Biochemist: The target is [ribosomal protein bS18]-alanine N-acetyltransferase from a Nitrosomonadales bacterium: MGDIEKIASIEANCHISPWTKKNFLDSMSSENTFQVLKNDELIIGYYVASFAADECELLNITIKRDSQGKGFGKIALDHLINYCLKRETLNLFLEVRSSNKNAILLYENKGFNEVGIRPNYYKTSNGKEDAILMALSL

The starting binder is a 67-residue minibinder: MNVEIESVEEFMESMVEKGEASLEEVFEELLALIREFPEEEPEFQRAAEALYRAYVEVRERFRALLQ

In silico complex, binder last:
């Protein structure tokens, strides 16, 4: 399926599937931010976060493979923390794959603490793995 | 290095207004980043929904201004 056909499929699914329509309506009722990271005018990654009341959930930080290992994940996280502070957010939380040691270390270095585990939450190529829940008080 | 961070809506608008890419080209590039996650995973679904919302908003802004 081409990307243009996929875009049309996403629009159709929002109007047809009750699950997709519900998720779309729920997304419209919450405040999300999608931020693009650029290095020298080239896209190197993004992050997505959701705001509700005095809390923020980091939904995803992704850095392009060729740009990884250069501190860009920390730059993205720092930007989100500052964004949260400007909005007077009290708590920032996230879920991270238990296998993602580099991300966990990054979050711990920024002051996040583990607050829970969701067993077998994420799929892997060979099964499932836990999600570690982490939180930062601001 | 010159790392800049901006909302996806601002990025889409800027790229189109400067003539550097079509809105669809920008959407496709960002979608390719999200596709590093399998479509059944919450990372893909949450990011795809946020990206789609931004795309529709920007598309409608341009349709209102350019037509």

Where does it sit?

Structural biologist: Its short strand pairs with the target's strand around Val36 and Lys38, while its helices lie across target Phe34, Tyr46 and Asn60. All structures and outcomes here are computed, not measured.

Biochemist: Could Ile5→Leu with Gln45→His cost the binder some grip?

Structural biologist: No, the predicted grip holds, so neither swap is kept. On the binder's strand, Leu5 still meets target Leu37 and His79, trading Ile75 for Tyr47 and Ala76. In its third helix, His45 touches target Thr20 instead of Trp19.

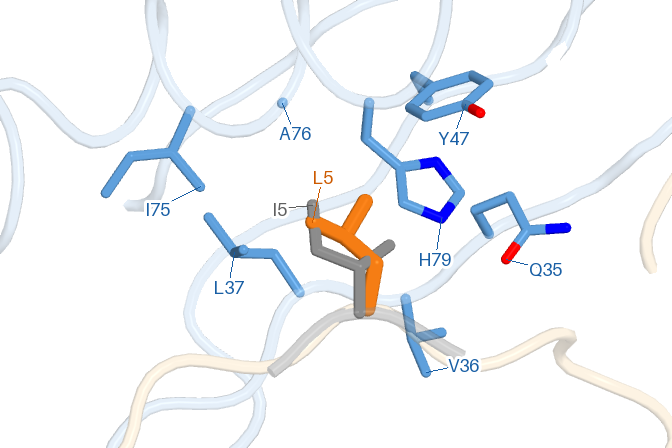
Ile5→Leu near target Leu37 and His79, with the old side chain gray, the new one orange and target residues blue. These views use one predicted model apiece and draw its polar contacts as dashes; only those that persist from model to model count as bonds in the text.

Biochemist: Does Glu6→Arg with Val8→Ile make it stickier?

Structural biologist: No, less sticky in the model. Both positions keep their backbone hydrogen bonds, and Ile8 still meets target Phe34 and Val36. But binder Glu6 and Glu4 lose their salt bridges to target Lys38. The charge reversal is a plausible cause, though it isn't isolated.

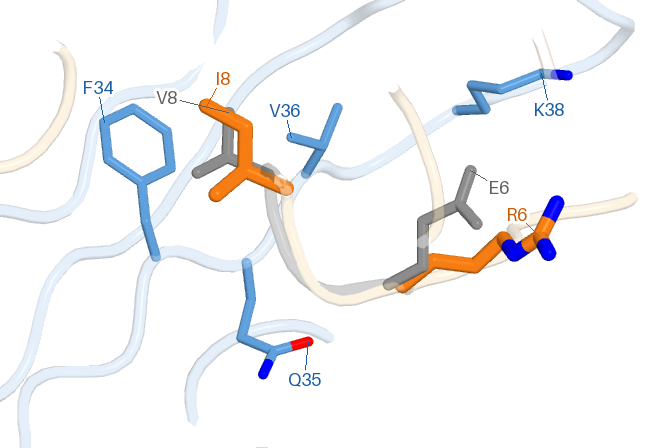
Glu6→Arg and Val8→Ile beside target Phe34, Val36 and Lys38.

Biochemist: Is Ala47→Ile expected to increase affinity?

Structural biologist: Yes, an increase is expected, and this mutant becomes the best design so far. The alanine, in the third helix, touched target Tyr46; isoleucine reaches Val48 and Asn60. The larger hydrophobic side chain probably fills space that a methyl group left empty.

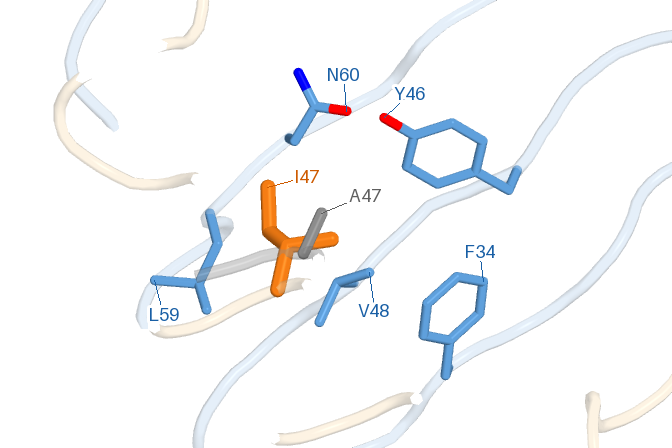
Ala47→Ile among target Tyr46, Val48 and Asn60.

Biochemist: Could Glu41→Arg with Leu51→Glu weaken the grip?

Structural biologist: Yes, the predicted grip loosens drastically, and the binder can't be placed reliably. Its loop residue Glu41 had no stable contact, whereas Leu51, in the third helix, rested against target Phe34. Putting a charge there may be costly, but this pair can't settle it.

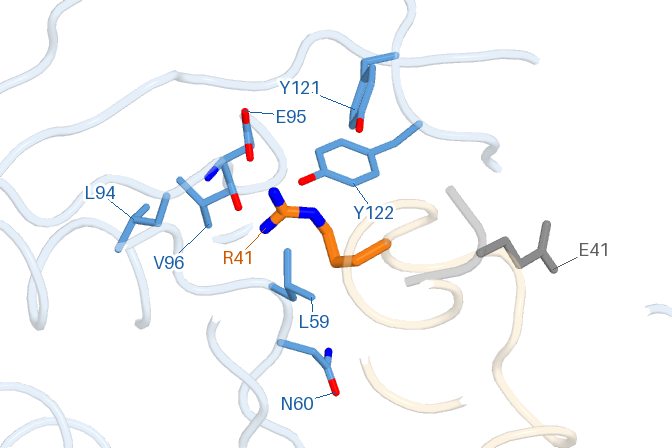
Glu41→Arg laid onto the earlier pose, near target Glu95, Tyr121 and Tyr122.

Biochemist: Does Glu4→Arg make the binder stickier?

Structural biologist: No, it's modelled as about equally sticky. This strand position keeps its backbone hydrogen bond to target Lys38, while its salt bridge moves from Lys38 to target Glu41. With both charges nearby, either sign seems to find a partner.

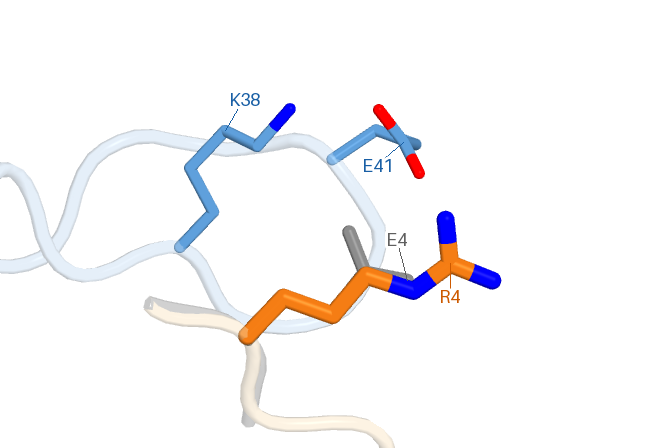
Glu4→Arg beside target Lys38 and Glu41.

Biochemist: Should Leu51→Asp raise affinity?

Structural biologist: No, a large decrease is expected, again without a trustworthy placement. This time the loss of the leucine against target Phe34 is isolated. Both acidic replacements fare badly, suggesting that this aromatic patch needs a hydrophobic partner and can't repay the cost of stripping water from a carboxylate.

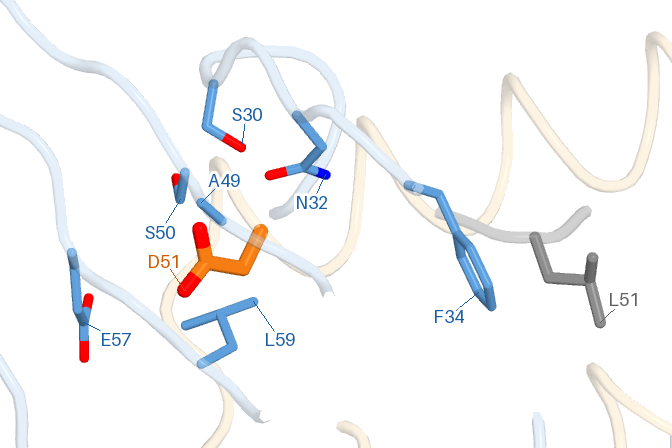
Leu51→Asp laid onto the earlier pose, near target Phe34 and Glu57.

Biochemist: Could Glu39→Asp with Glu40→Gln cost some grip?

Structural biologist: No, the computed grip stays as before. Neither loop glutamate had a lasting contact. Asp39 now forms a salt bridge with target Arg97 and Gln40 touches target Asn60, but new contacts needn't bring a net gain.

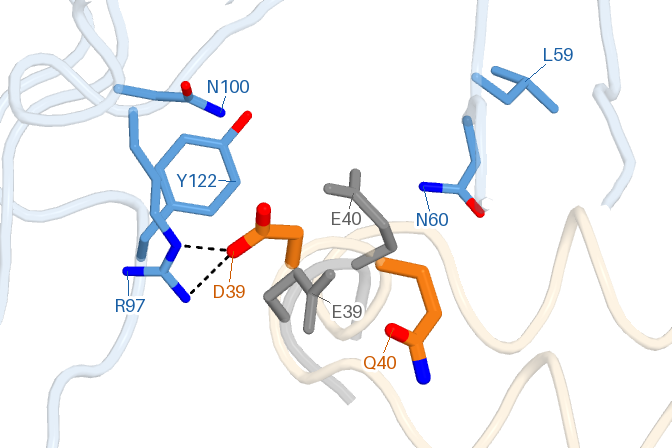
Glu39→Asp and Glu40→Gln near target Asn60 and Arg97.

Biochemist: Is the binder stickier with Phe11→Lys?

Structural biologist: No, it's predicted to be far less sticky. The ring, in the first helix, lay against target Lys38 and Ile43. Lysine gives up that packing and brings a positive charge close to Lys38, and the binder shifts. Repulsion may contribute.

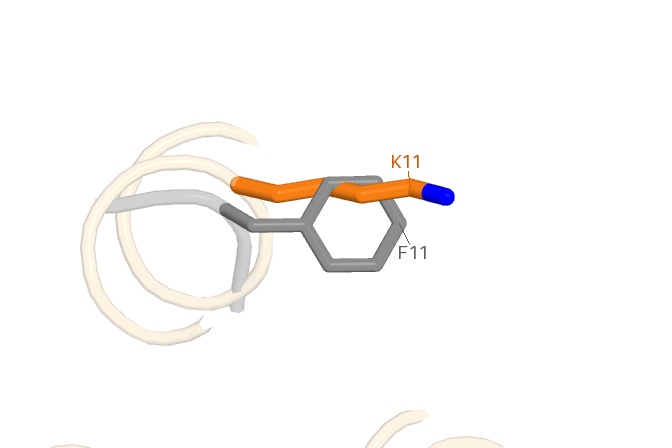
Phe11→Lys, with the old binder laid onto the new pose.

Biochemist: Is Phe11→Thr with Tyr52→Phe expected to increase affinity?

Structural biologist: No change is expected, although the binder shifts. Thr11 touches target Val36. In the third helix, Phe52 retains target Phe24 but trades Ile10, Ile16 and Trp19 for Ile7, Glu11 and Lys21. Unless one swap masks the other, position 11 can spare its ring, which points to charge as the lysine's problem.

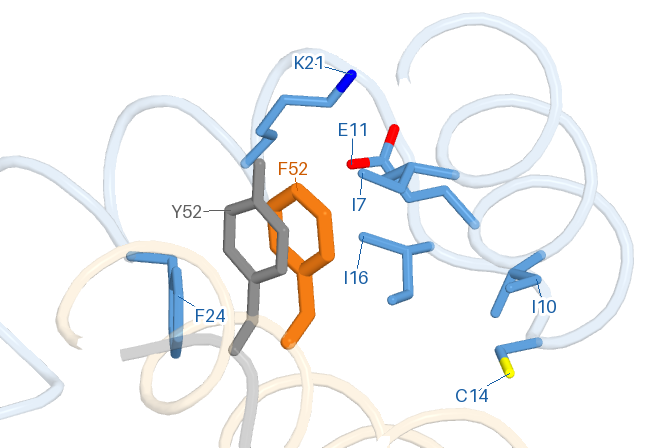
Tyr52→Phe near target Ile7, Glu11, Lys21 and Phe24.

Biochemist: Could Arg53→Asp loosen the grip?

Structural biologist: No, it holds in the prediction. From the third helix, the arginine hydrogen-bonded to the backbone of target Ser27, Met28 and Ser30; aspartate makes no lasting contact. Perhaps those bonds are worth little more than bonds to water.

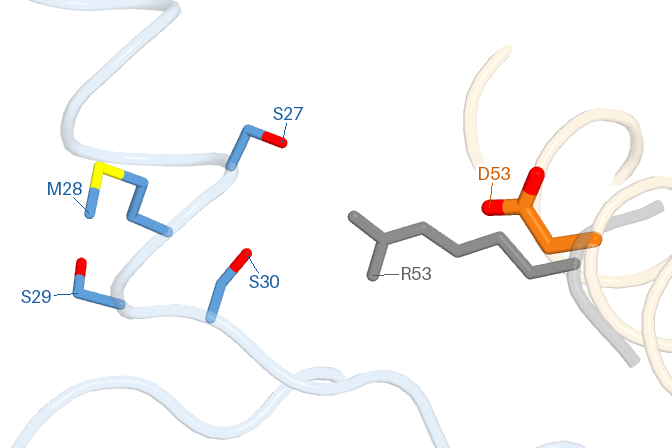
Arg53→Asp beside target Ser27, Met28 and Ser30.

Biochemist: Does Lys18→Ile with Leu33→Thr make it stickier?

Structural biologist: No, less sticky by the prediction. Lys18, in the first helix, only grazed target Glu41, and isoleucine loses that. Thr33, in the second, still meets target Tyr46 and Lys64, but offers less hydrophobic surface than leucine. Either swap could be responsible.

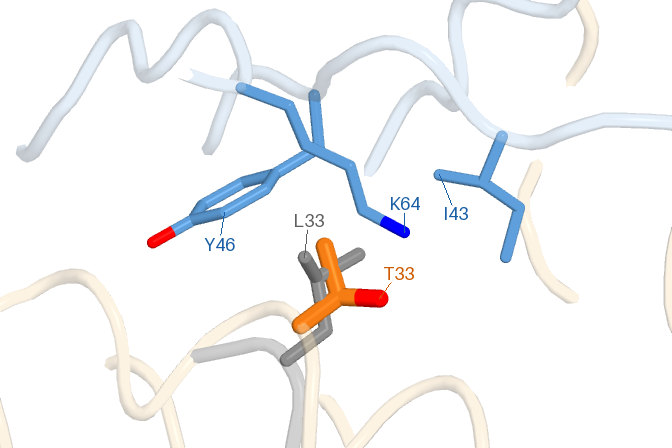
Leu33→Thr near target Ile43, Tyr46 and Lys64.

Biochemist: Would Asn2→Val with Arg35→Lys increase affinity?

Structural biologist: No change is expected. Near the binder's N-terminus, Val2 loses a backbone hydrogen bond to target Asn39. In the second helix, Lys35 reaches the backbone of target Asn13, where arginine had no stable partner. The effects may be small or may cancel.

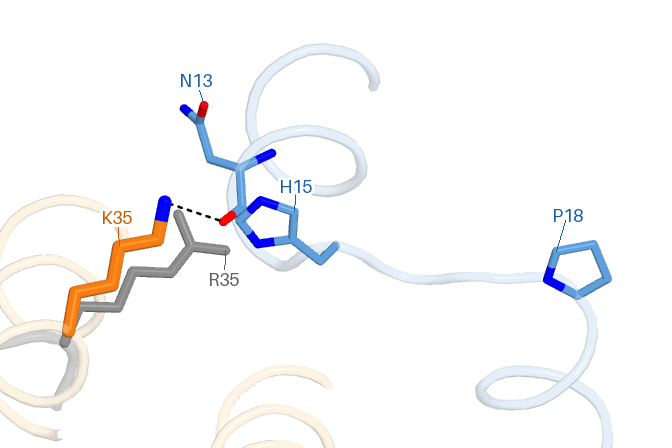
Arg35→Lys near target Asn13, His15 and Pro18.

Biochemist: Could Leu31→Ile with Glu39→Met cost any grip?

Structural biologist: No, the modelled grip is about the same. Ile31, in the second helix, loses leucine's contact with target Ile16, while Met39 merely brushes target Tyr46 and Asn60. Neither position looks decisive.

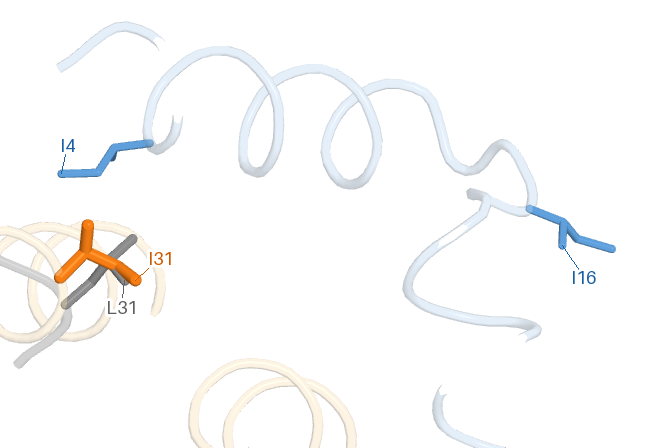
Leu31→Ile near target Ile4 and Ile16.

Biochemist: Does Ile34→Val with Phe37→Asn make the binder stickier?

Structural biologist: Yes, stickier in the model, and both swaps join Ile47 in the best design so far. Val34, in the second helix, keeps target Tyr46 but lets go of Phe34. In the following loop, Phe37 leaned on target Thr62; asparagine hydrogen-bonds to target Tyr46, Asn60 and Thr62. An amide plausibly suits that polar cluster better than a ring, though the swaps share the credit.

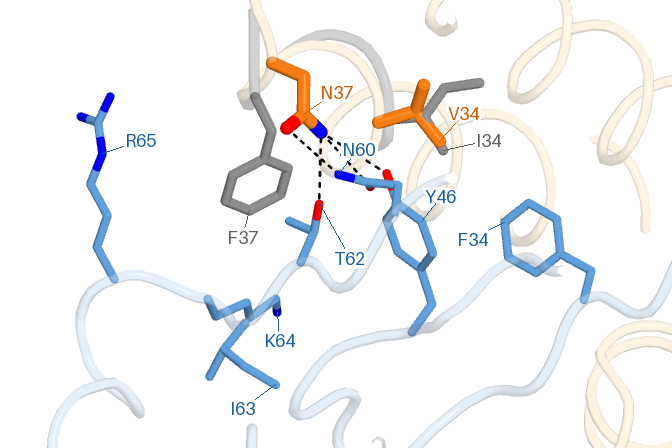
Ile34→Val and Phe37→Asn near target Phe34, Tyr46, Asn60 and Thr62.

Biochemist: Is Ser7→Asn with Gln45→His expected to raise affinity?

Structural biologist: No change is expected. Binder position 7 bonds to target Gln35 through its backbone, which asparagine preserves. Gln45 only skimmed target Ser17 and Thr20, so histidine's lack of contact probably costs little.

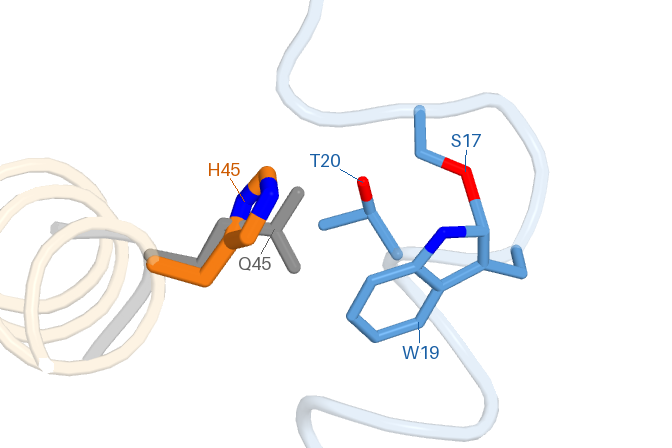
Gln45→His near target Ser17, Trp19 and Thr20.

Biochemist: Could Pro42→Glu with Glu60→Phe cost some grip?

Structural biologist: Yes, the predicted grip loosens. The loop proline nestled against target Tyr121 and Tyr122, and glutamate doesn't. Phe60, in the third helix, loses a marginal contact with target Asp3. Losing proline's packing and rigidity seems the likelier cause, but it isn't isolated.

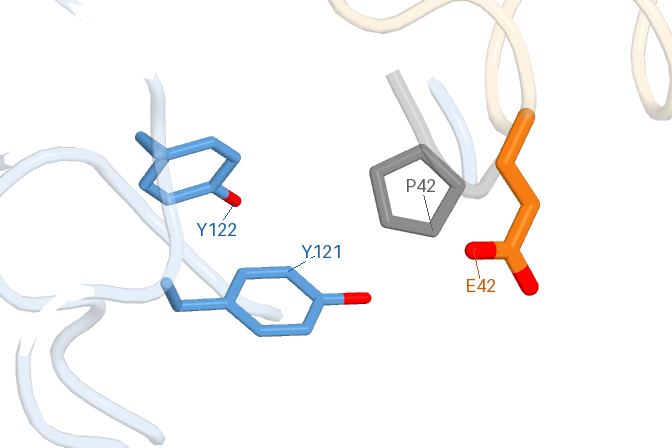
Pro42→Glu beside target Tyr121 and Tyr122.

Biochemist: Which design is best overall?

Structural biologist: The one carrying Ala47→Ile, Ile34→Val and Phe37→Asn. It has a confidently modelled interface and is predicted to bind better than the start: MNVEIESVEEFMESMVEKGEASLEEVFEELLALVRENPEEEPEFQRIAEALYRAYVEVRERFRALLQ

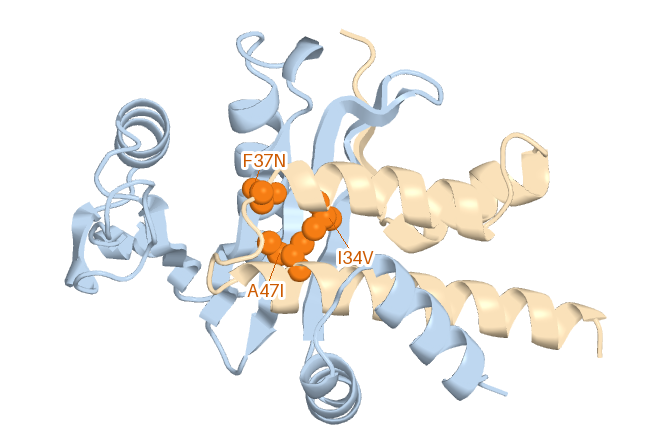
The final complex, with the target pale blue, the binder pale orange and side chains that differ from the start as orange spheres.

Biochemist: What does this target want from a binder?

Structural biologist: The predictions favor a strand paired along target Val36 to Lys38, with hydrophobic side chains over the neighboring sheet: binder Leu51 against target Phe34, and binder Ile47 against target Val48 and Asn60. They also favor binder Asn37, alongside Val34, hydrogen-bonding to target Tyr46, Asn60 and Thr62. On evidence from paired swaps only, they lean toward keeping binder Glu6 by target Lys38, Leu33 by target Tyr46, and Pro42 by target Tyr121 and Tyr122. Binder positions 4 and 53 tolerate charge reversal. The clearest things to avoid are an acidic side chain at binder position 51 and lysine at binder position 11.